Single substitutions in a minibinder directed at MSS4

The target is the guanine nucleotide exchange factor MSS4.

Target sequence: MDDSKPTSSPEGPVDPSLVSEDGKNVKAVLCQRCGSKVLCPGMAVFAEKELFLPSMRKKTSIGQSDGTLDGDTLMAHWLVDDMYTFENVGFTKDVGKVKYLICADCEIGPIGWHCLDDKKSFYVALDRVNHE

Starting minibinder sequence: QPPPDEFIFVRGGRLWLFARGNYYLVTRDGRYLLARDENGRIAYIFEIIEDSGPPEVRFVWESEAAQ

The predicted pose of the binder on its target:
Amino acid sequence: MDDSKPTSSPEGPVDPSLVSEDGKNVKAVLCQRCGSKVLCPGMAVFAEKELFLPSMRKKTSIGQSDGTLDGDTLMAHWLVDDMYTFENVGFTKDVGKVKYLICADCEIGPIGWHCLDDKKSFYVALDRVNHE
Amino acid sequence: QPPPDEFIFVRGGRLWLFARGNYYLVTRDGRYLLARDENGRIAYIFEIIEDSGPPEVRFVWESEAAQ
């Protein structure tokens, strides 16, 4: 499979009102399923990085070997440099060099991505969360 | 014996463990994570195997009260 994937993601342009003048989240970041707060306003920096996130599912299904990889390649993320900045986040077991982020309350995810080799980079996809 | 279905997560800016139906506040002491009950007593000890932010751990010890 080549590295260029078909464009099927609903990811559109980033609403500029979500990002402050210094690049931070203006609004709280919330779980799409249960509304639990993932990040308070001002706690993350907007970052563009091409990341593949498997389709949303329950924690027990994330990272299981099923041979099928369905998901979205997403570009817009909230970047956090310390896991203790999160109000509510769980982590999957390692999937290769990656841990996926999930909502700890309802266990739905992946909402985000963390590379084990980059200890101070936790990404939450804008398209996998709500902003209020 | 390792606890079934253990789950380490962040809530309210703190590290927690869910194990055997209970929540424990987790603190780090060197290469170990110490899970404490509501009275501050250590209920679980894990050794950090991979310190990758969210740590991978190995079960070391469980108190009699936690069983």
């Amino acid at each position: 499979m080549d590295d260029s994937k078909p464009t099927s993601s609903p990811e559109g342009p980033v609403d500029p009102s979500l990002v402050s003048e210094d690049g931070k989240n203006v609004k709280a970041v919330l779980c799409q399923r249960c509304g639990s707060k993932v990040l308070c306003p001002g706690m993350a920096v907007f970052a563009e990085k091409e990341l593949f996130l498997p389709s949303m599912r329950k924690k027990t299904s994330i990272g299981q070997s099923d041979g099928t990889l369905d998901g979205d390649t997403l570009m817009a993320h909230w970047l956090v440099d310390d896991m203790y900045t999160f109000e509510n986040v769980g982590f999957t077991k390692d999937v290769g060099k990656v841990k996926y982020l999930i909502c700890a309350d309802c266990e739905i995810g992946p909402i985000g991505w963390h590379c084990l080799d980059d200890k101070k980079s936790f990404y939450v996809a804008l398209d996998r969360v709500n902003h209020e | 014996q390792p606890p079934p279905d253990e789950f380490i997560f962040v809530r309210g800016g703190r590290l927690w463990l869910f194990a055997r139906g209970n929540y424990y506040l987790v603190t780090r002491d060197g290469r170990y994570l110490l899970a404490r009950d509501e009275n501050g007593r250590i209920a679980y000890i894990f050794e950090i195997i991979e310190d990758s932010g969210p740590p991978e751990v190995r079960f070391v010890w469980e108190s009699e009260a936690a069983q």

All structures and outcomes described here are computational predictions, and none has been confirmed by experiment.

1. The first variant, Gly13Glu, has a much lower predicted affinity than the starting design, which is retained. Gly13 lies in a binder loop and forms a backbone hydrogen bond with target Phe86. With glutamate, the binder cannot be placed reliably on the target. The loop may need a conformation that glycine adopts easily, or it may lack room for a charged side chain.

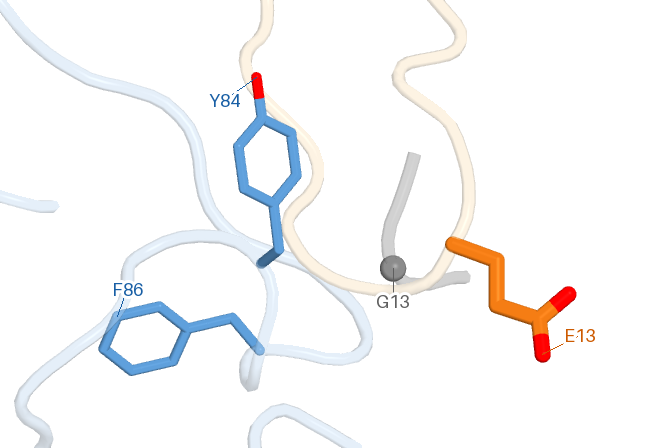
Gly13Glu laid onto the earlier design's pose, with the old residue in gray, the new side chain in orange and target Tyr84 and Phe86 in blue. Dashes in these pictures mark polar contacts in a single prediction; a bond that most other predictions lack is treated as absent in the text.

2. With Glu6Tyr, predicted affinity is higher, and this variant becomes the best design so far. The loop glutamate has no stable target contact, and the tyrosine only grazes target Lys93, while binder Phe7 gains packing against target Glu107. These modest changes do not clearly explain the improvement.

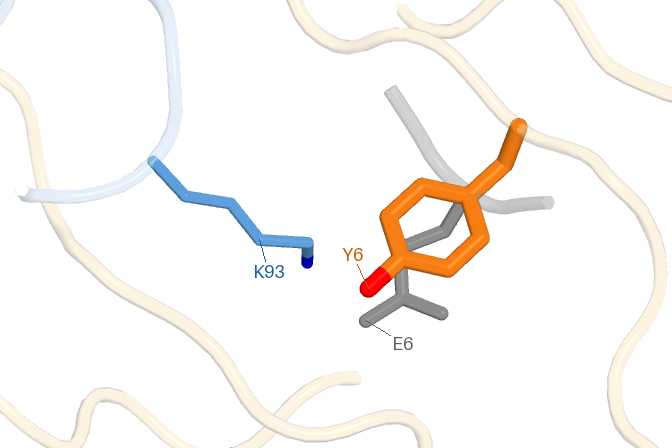
Glu6Tyr beside target Lys93.

3. Gly53Gln raises predicted affinity and is carried forward alongside Tyr6. The loop glycine makes only glancing contact with target Met83. Glutamine hydrogen-bonds to target Asp82 and the Met83 backbone, and rests against target Met83 and Phe122. Its flexible stem and polar amide appear to suit this partly polar, partly hydrophobic surface, although neighbouring binder Pro54 loses some packing.

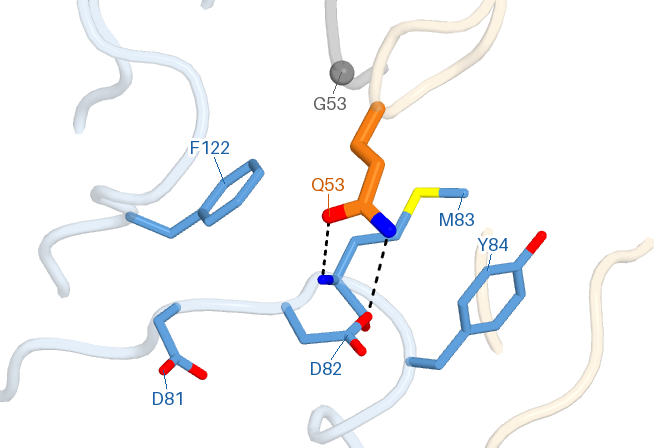
Gly53Gln with target Asp82, Met83 and Phe122.

4. Phe7Val, in the binder's first strand, gives a far lower predicted affinity and is discarded. The phenylalanine lies against target Lys59, Gly90, Ile102 and Ala104, whereas valine scarcely reaches Lys59. A short, branched side chain with no polar group probably has little means of engaging this lysine, and contacts gained elsewhere do not compensate.

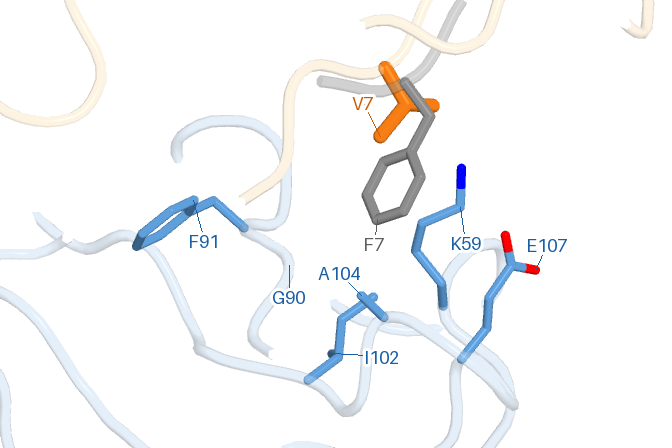
Phe7Val with target Lys59, Gly90, Ile102 and Ala104.

5. Further along the same strand, Phe9Ile leaves predicted affinity about the same, so Phe9 stays. Either side chain packs against target Ala104, which suggests that this contact does not require an aromatic ring. Elsewhere, gains and losses may cancel: binder Ile8 acquires a backbone hydrogen bond with target Phe91, while binder Gly13 loses its bond with target Phe86.

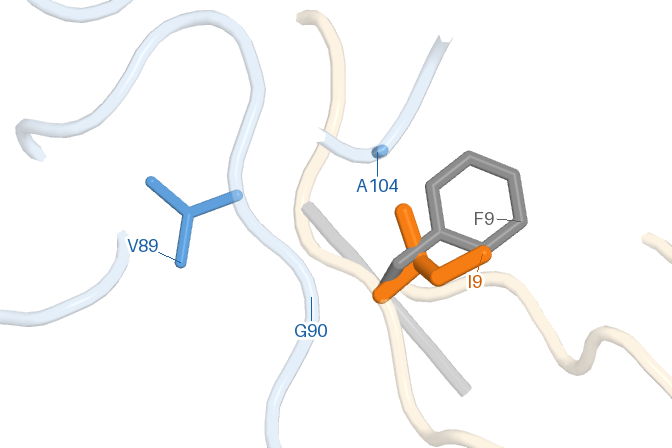
Phe9Ile near target Val89, Gly90 and Ala104.

6. For Val10Glu, predicted affinity is much lower, and valine is kept. This first-strand residue sits against target Met83, Phe86 and Val89, and its backbone hydrogen-bonds to that of Val89. The variant has no dependable modelled placement. A likely reason is the cost of stripping water from a carboxylate to bury it among hydrophobic side chains.

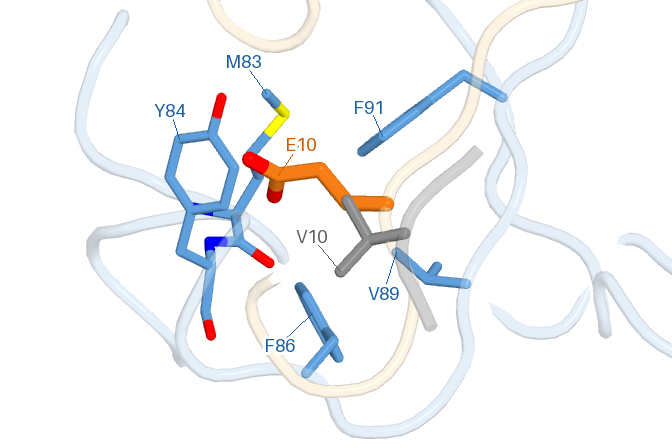
Val10Glu laid onto the earlier design's pose, with target Met83, Phe86 and Val89.

7. The loop substitution Pro54Trp lowers predicted affinity sharply and is not adopted. Proline nestles against target Phe91 and Lys99, whereas tryptophan contacts target Met83 instead. The hydrogen bond from binder Gln53 to target Asp82 also disappears. Proline restricts its own backbone, so it may both fit this site and hold the neighbouring glutamine in position.

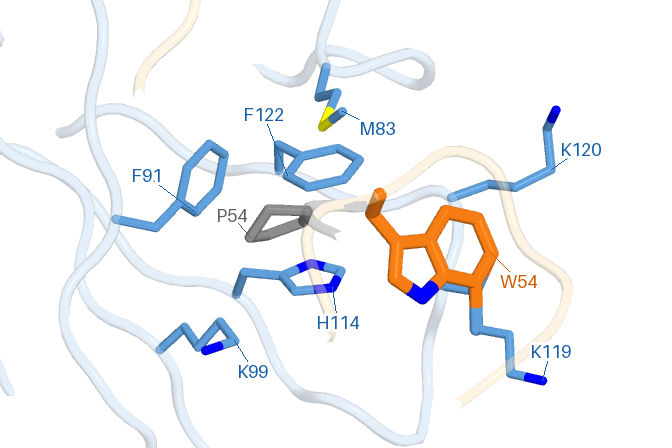
Pro54Trp with target Met83, Phe91 and Lys99.

8. At the same position, Pro54Gln yields a predicted affinity far below that of the best design so far, and proline remains. No reliable complex emerges to show what replaces the packing against target Phe91 and Lys99. Since a large aromatic residue and a flexible polar one both fare badly, proline's compact, rigid ring seems to be what matters.

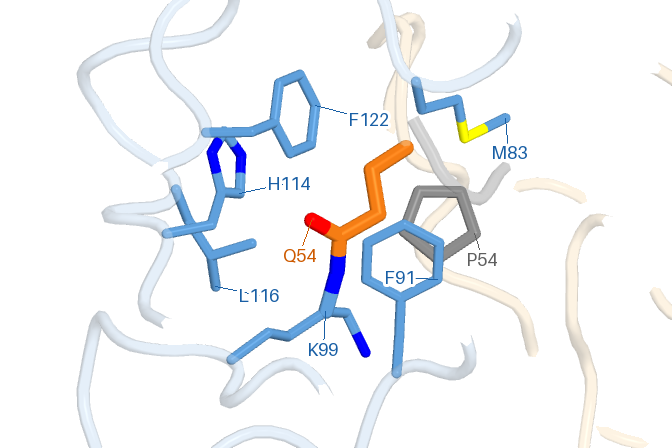
Pro54Gln with target Phe91, Lys99, His114 and Phe122.

9. Glu38Arg reverses a charge in a binder loop, with essentially no change in predicted affinity, and is not carried forward. Neither residue makes a lasting contact with MSS4, consistent with a position outside the interface. Some extra packing appears elsewhere, against target Met83 and Phe91, without evident benefit.

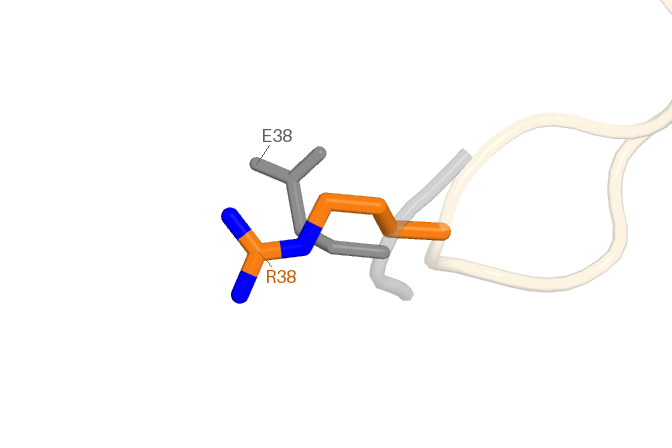
Glu38Arg, with no target residue close enough to be drawn.

10. When Ile8Trp is introduced into the first strand, predicted affinity is higher, giving a new best design so far. Isoleucine has no persistent target contact, whereas Trp8 forms a backbone hydrogen bond with target Phe91. Binder Arg11 also engages target Ala104, although binder Phe7 loses contact with target Gly90 and Ile102. Because Trp8 bonds through its main chain, its ring may help indirectly, by settling the binder strand against the target strand.

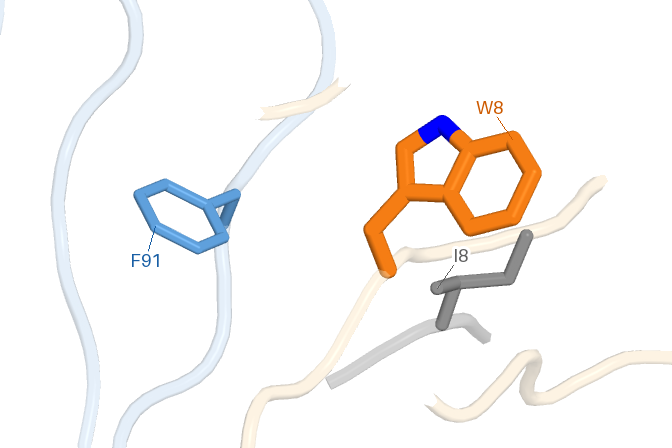
Ile8Trp beside target Phe91.

11. In the second strand, Leu15Trp causes a large drop in predicted affinity, so leucine is retained. Both residues contact target Met83 and Tyr84. With tryptophan, however, binder Gln53 loses its hydrogen bond to target Asp82, and binder Phe9 and Arg11 lose packing against target Gly90 and Ala104, respectively. The larger ring finds no new partner and may push other parts of the interface out of place.

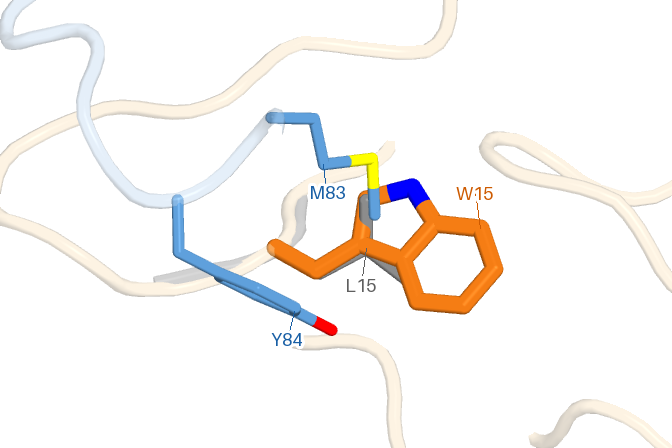
Leu15Trp with target Met83 and Tyr84.

12. Tyr23Arg, in the third strand, has a higher predicted affinity and joins the retained substitutions. Tyrosine hydrogen-bonds to target Glu107, while arginine bonds to the backbone of target Ala104, which binder Arg11 ceases to contact. A positive charge plausibly suits this target loop, which carries the acidic Asp105 and Glu107, although no salt bridge from the new arginine is seen in this variant.

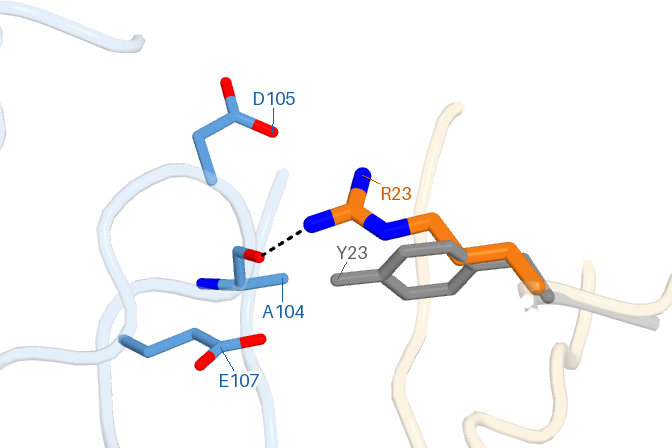
Tyr23Arg with target Ala104, Asp105 and Glu107.

13. With Gln53Tyr, predicted affinity is far lower, and the variant is set aside. Tyrosine lies against target Met83 and Lys119 but lacks glutamine's hydrogen bonds to target Asp82 and the Met83 backbone. Binder Tyr6, Phe18 and Arg23 also lose contacts. The rigid ring apparently cannot put a polar group where the amide sits, and its bulk may shift the binder.

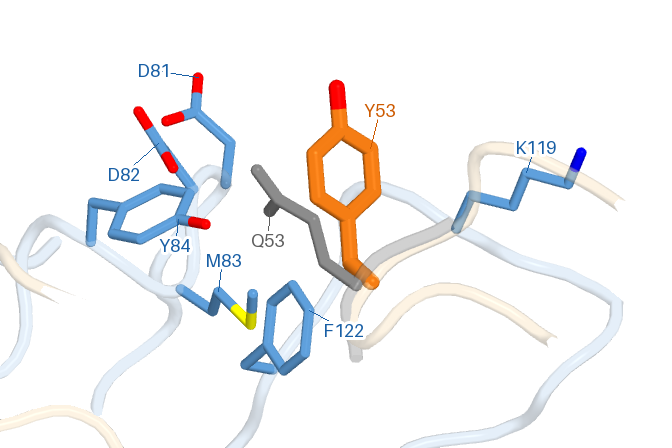
Gln53Tyr with target Asp82, Met83 and Lys119.

14. Val10Trp lowers predicted affinity and is not kept. Tryptophan preserves valine's contact with target Met83 and its backbone bond with target Val89, and adds packing against target Tyr84 and Phe86 and a hydrogen bond to the Phe86 backbone. Meanwhile, binder Tyr6, Leu15 and Gln53 lose interactions with target Lys93, Tyr84 and Asp82, respectively. The hydrophobic patch seems to accept a large ring only at the expense of other contacts.

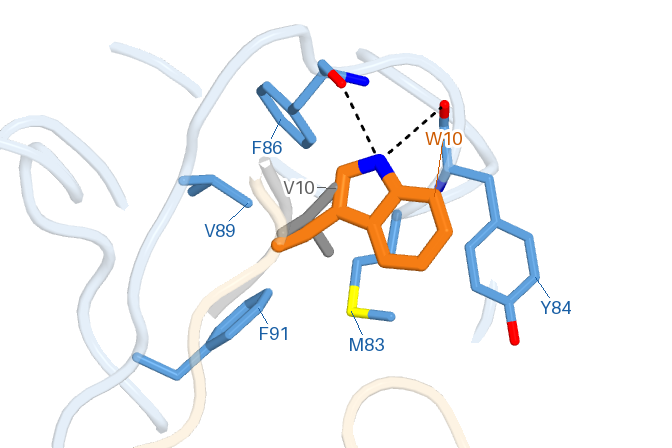
Val10Trp with target Met83, Tyr84, Phe86 and Val89.

15. Gln53Gly restores the starting residue; predicted affinity is lower, and glutamine stays. Glycine merely brushes target Met83 and Phe122, and the hydrogen bonds to target Asp82 and Met83 vanish, as does the salt bridge between binder Glu50 and target Lys119. The reversal suggests that the glutamine side chain still contributes after the changes at binder positions 8 and 23.

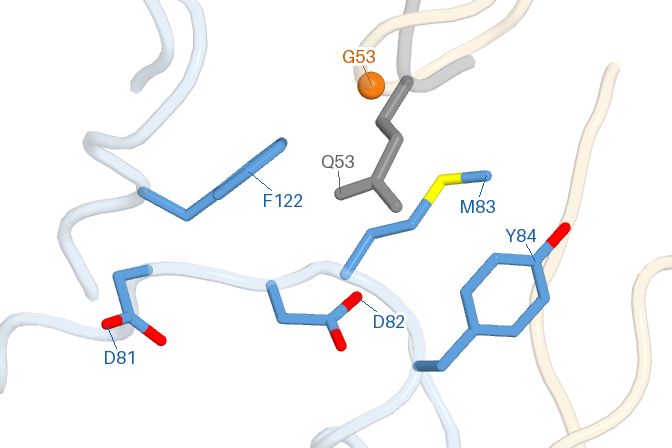
Gln53Gly with target Asp82, Met83 and Phe122.

16. For Phe7Asn, predicted affinity is roughly unchanged, and phenylalanine is retained. In the best design so far, Phe7 packs only against target Lys59. Asparagine keeps that contact and hydrogen-bonds to Lys59 and the backbone of target Phe91, while binder Phe18 loses touch with the lysine. Polar bonding may therefore stand in for aromatic packing, an option valine lacks, although valine was tested when Phe7 had broader contacts to lose.

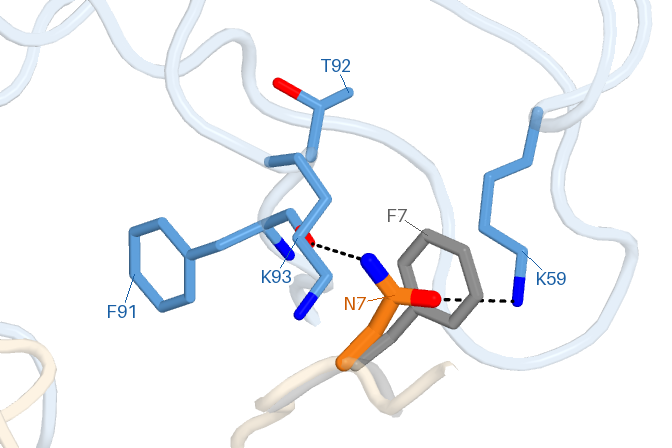
Phe7Asn with target Lys59, Phe91, Thr92 and Lys93.

The best design overall is variant 12, which carries Glu6Tyr/Ile8Trp/Tyr23Arg/Gly53Gln. Its predicted affinity is much higher than that of the starting design, and its interface is modelled with confidence.

Final sequence: QPPPDYFWFVRGGRLWLFARGNRYLVTRDGRYLLARDENGRIAYIFEIIEDSQPPEVRFVWESEAAQ

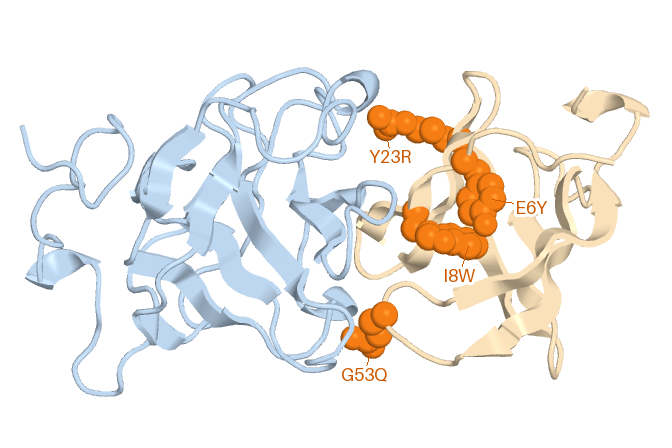
The whole final complex, with the target in pale blue, the binder in pale orange and the side chains that differ from the start as orange spheres.

The predictions favor a binder that pairs its backbone with MSS4, with binder positions 8, 10 and 12 bonding to target Phe91, Val89 and Glu87, and the backbone at position 6 bonding to target Lys93. Along this stretch of the binder, they prefer tyrosine at 6, tryptophan at 8 and a compact hydrophobic residue at 10. Position 7 accepts phenylalanine or asparagine against target Lys59, and position 9 accepts phenylalanine or isoleucine against target Ala104. Arginine is favored at binder position 23, beside the acidic loop where binder Arg11 forms a salt bridge with target Asp105. On the binder's 53–54 loop, the preference is for glutamine bonding to target Asp82 and Met83, followed by proline against target Phe91 and Lys99.

The binder changes that the predictions disfavor are glutamate at 10 or 13, valine at 7, glycine at 53 and replacement of Pro54. They also weigh against large aromatic residues at 10, 15, 53 and 54, where extra bulk around target Met83 consistently accompanies the loss of the hydrogen bond to target Asp82.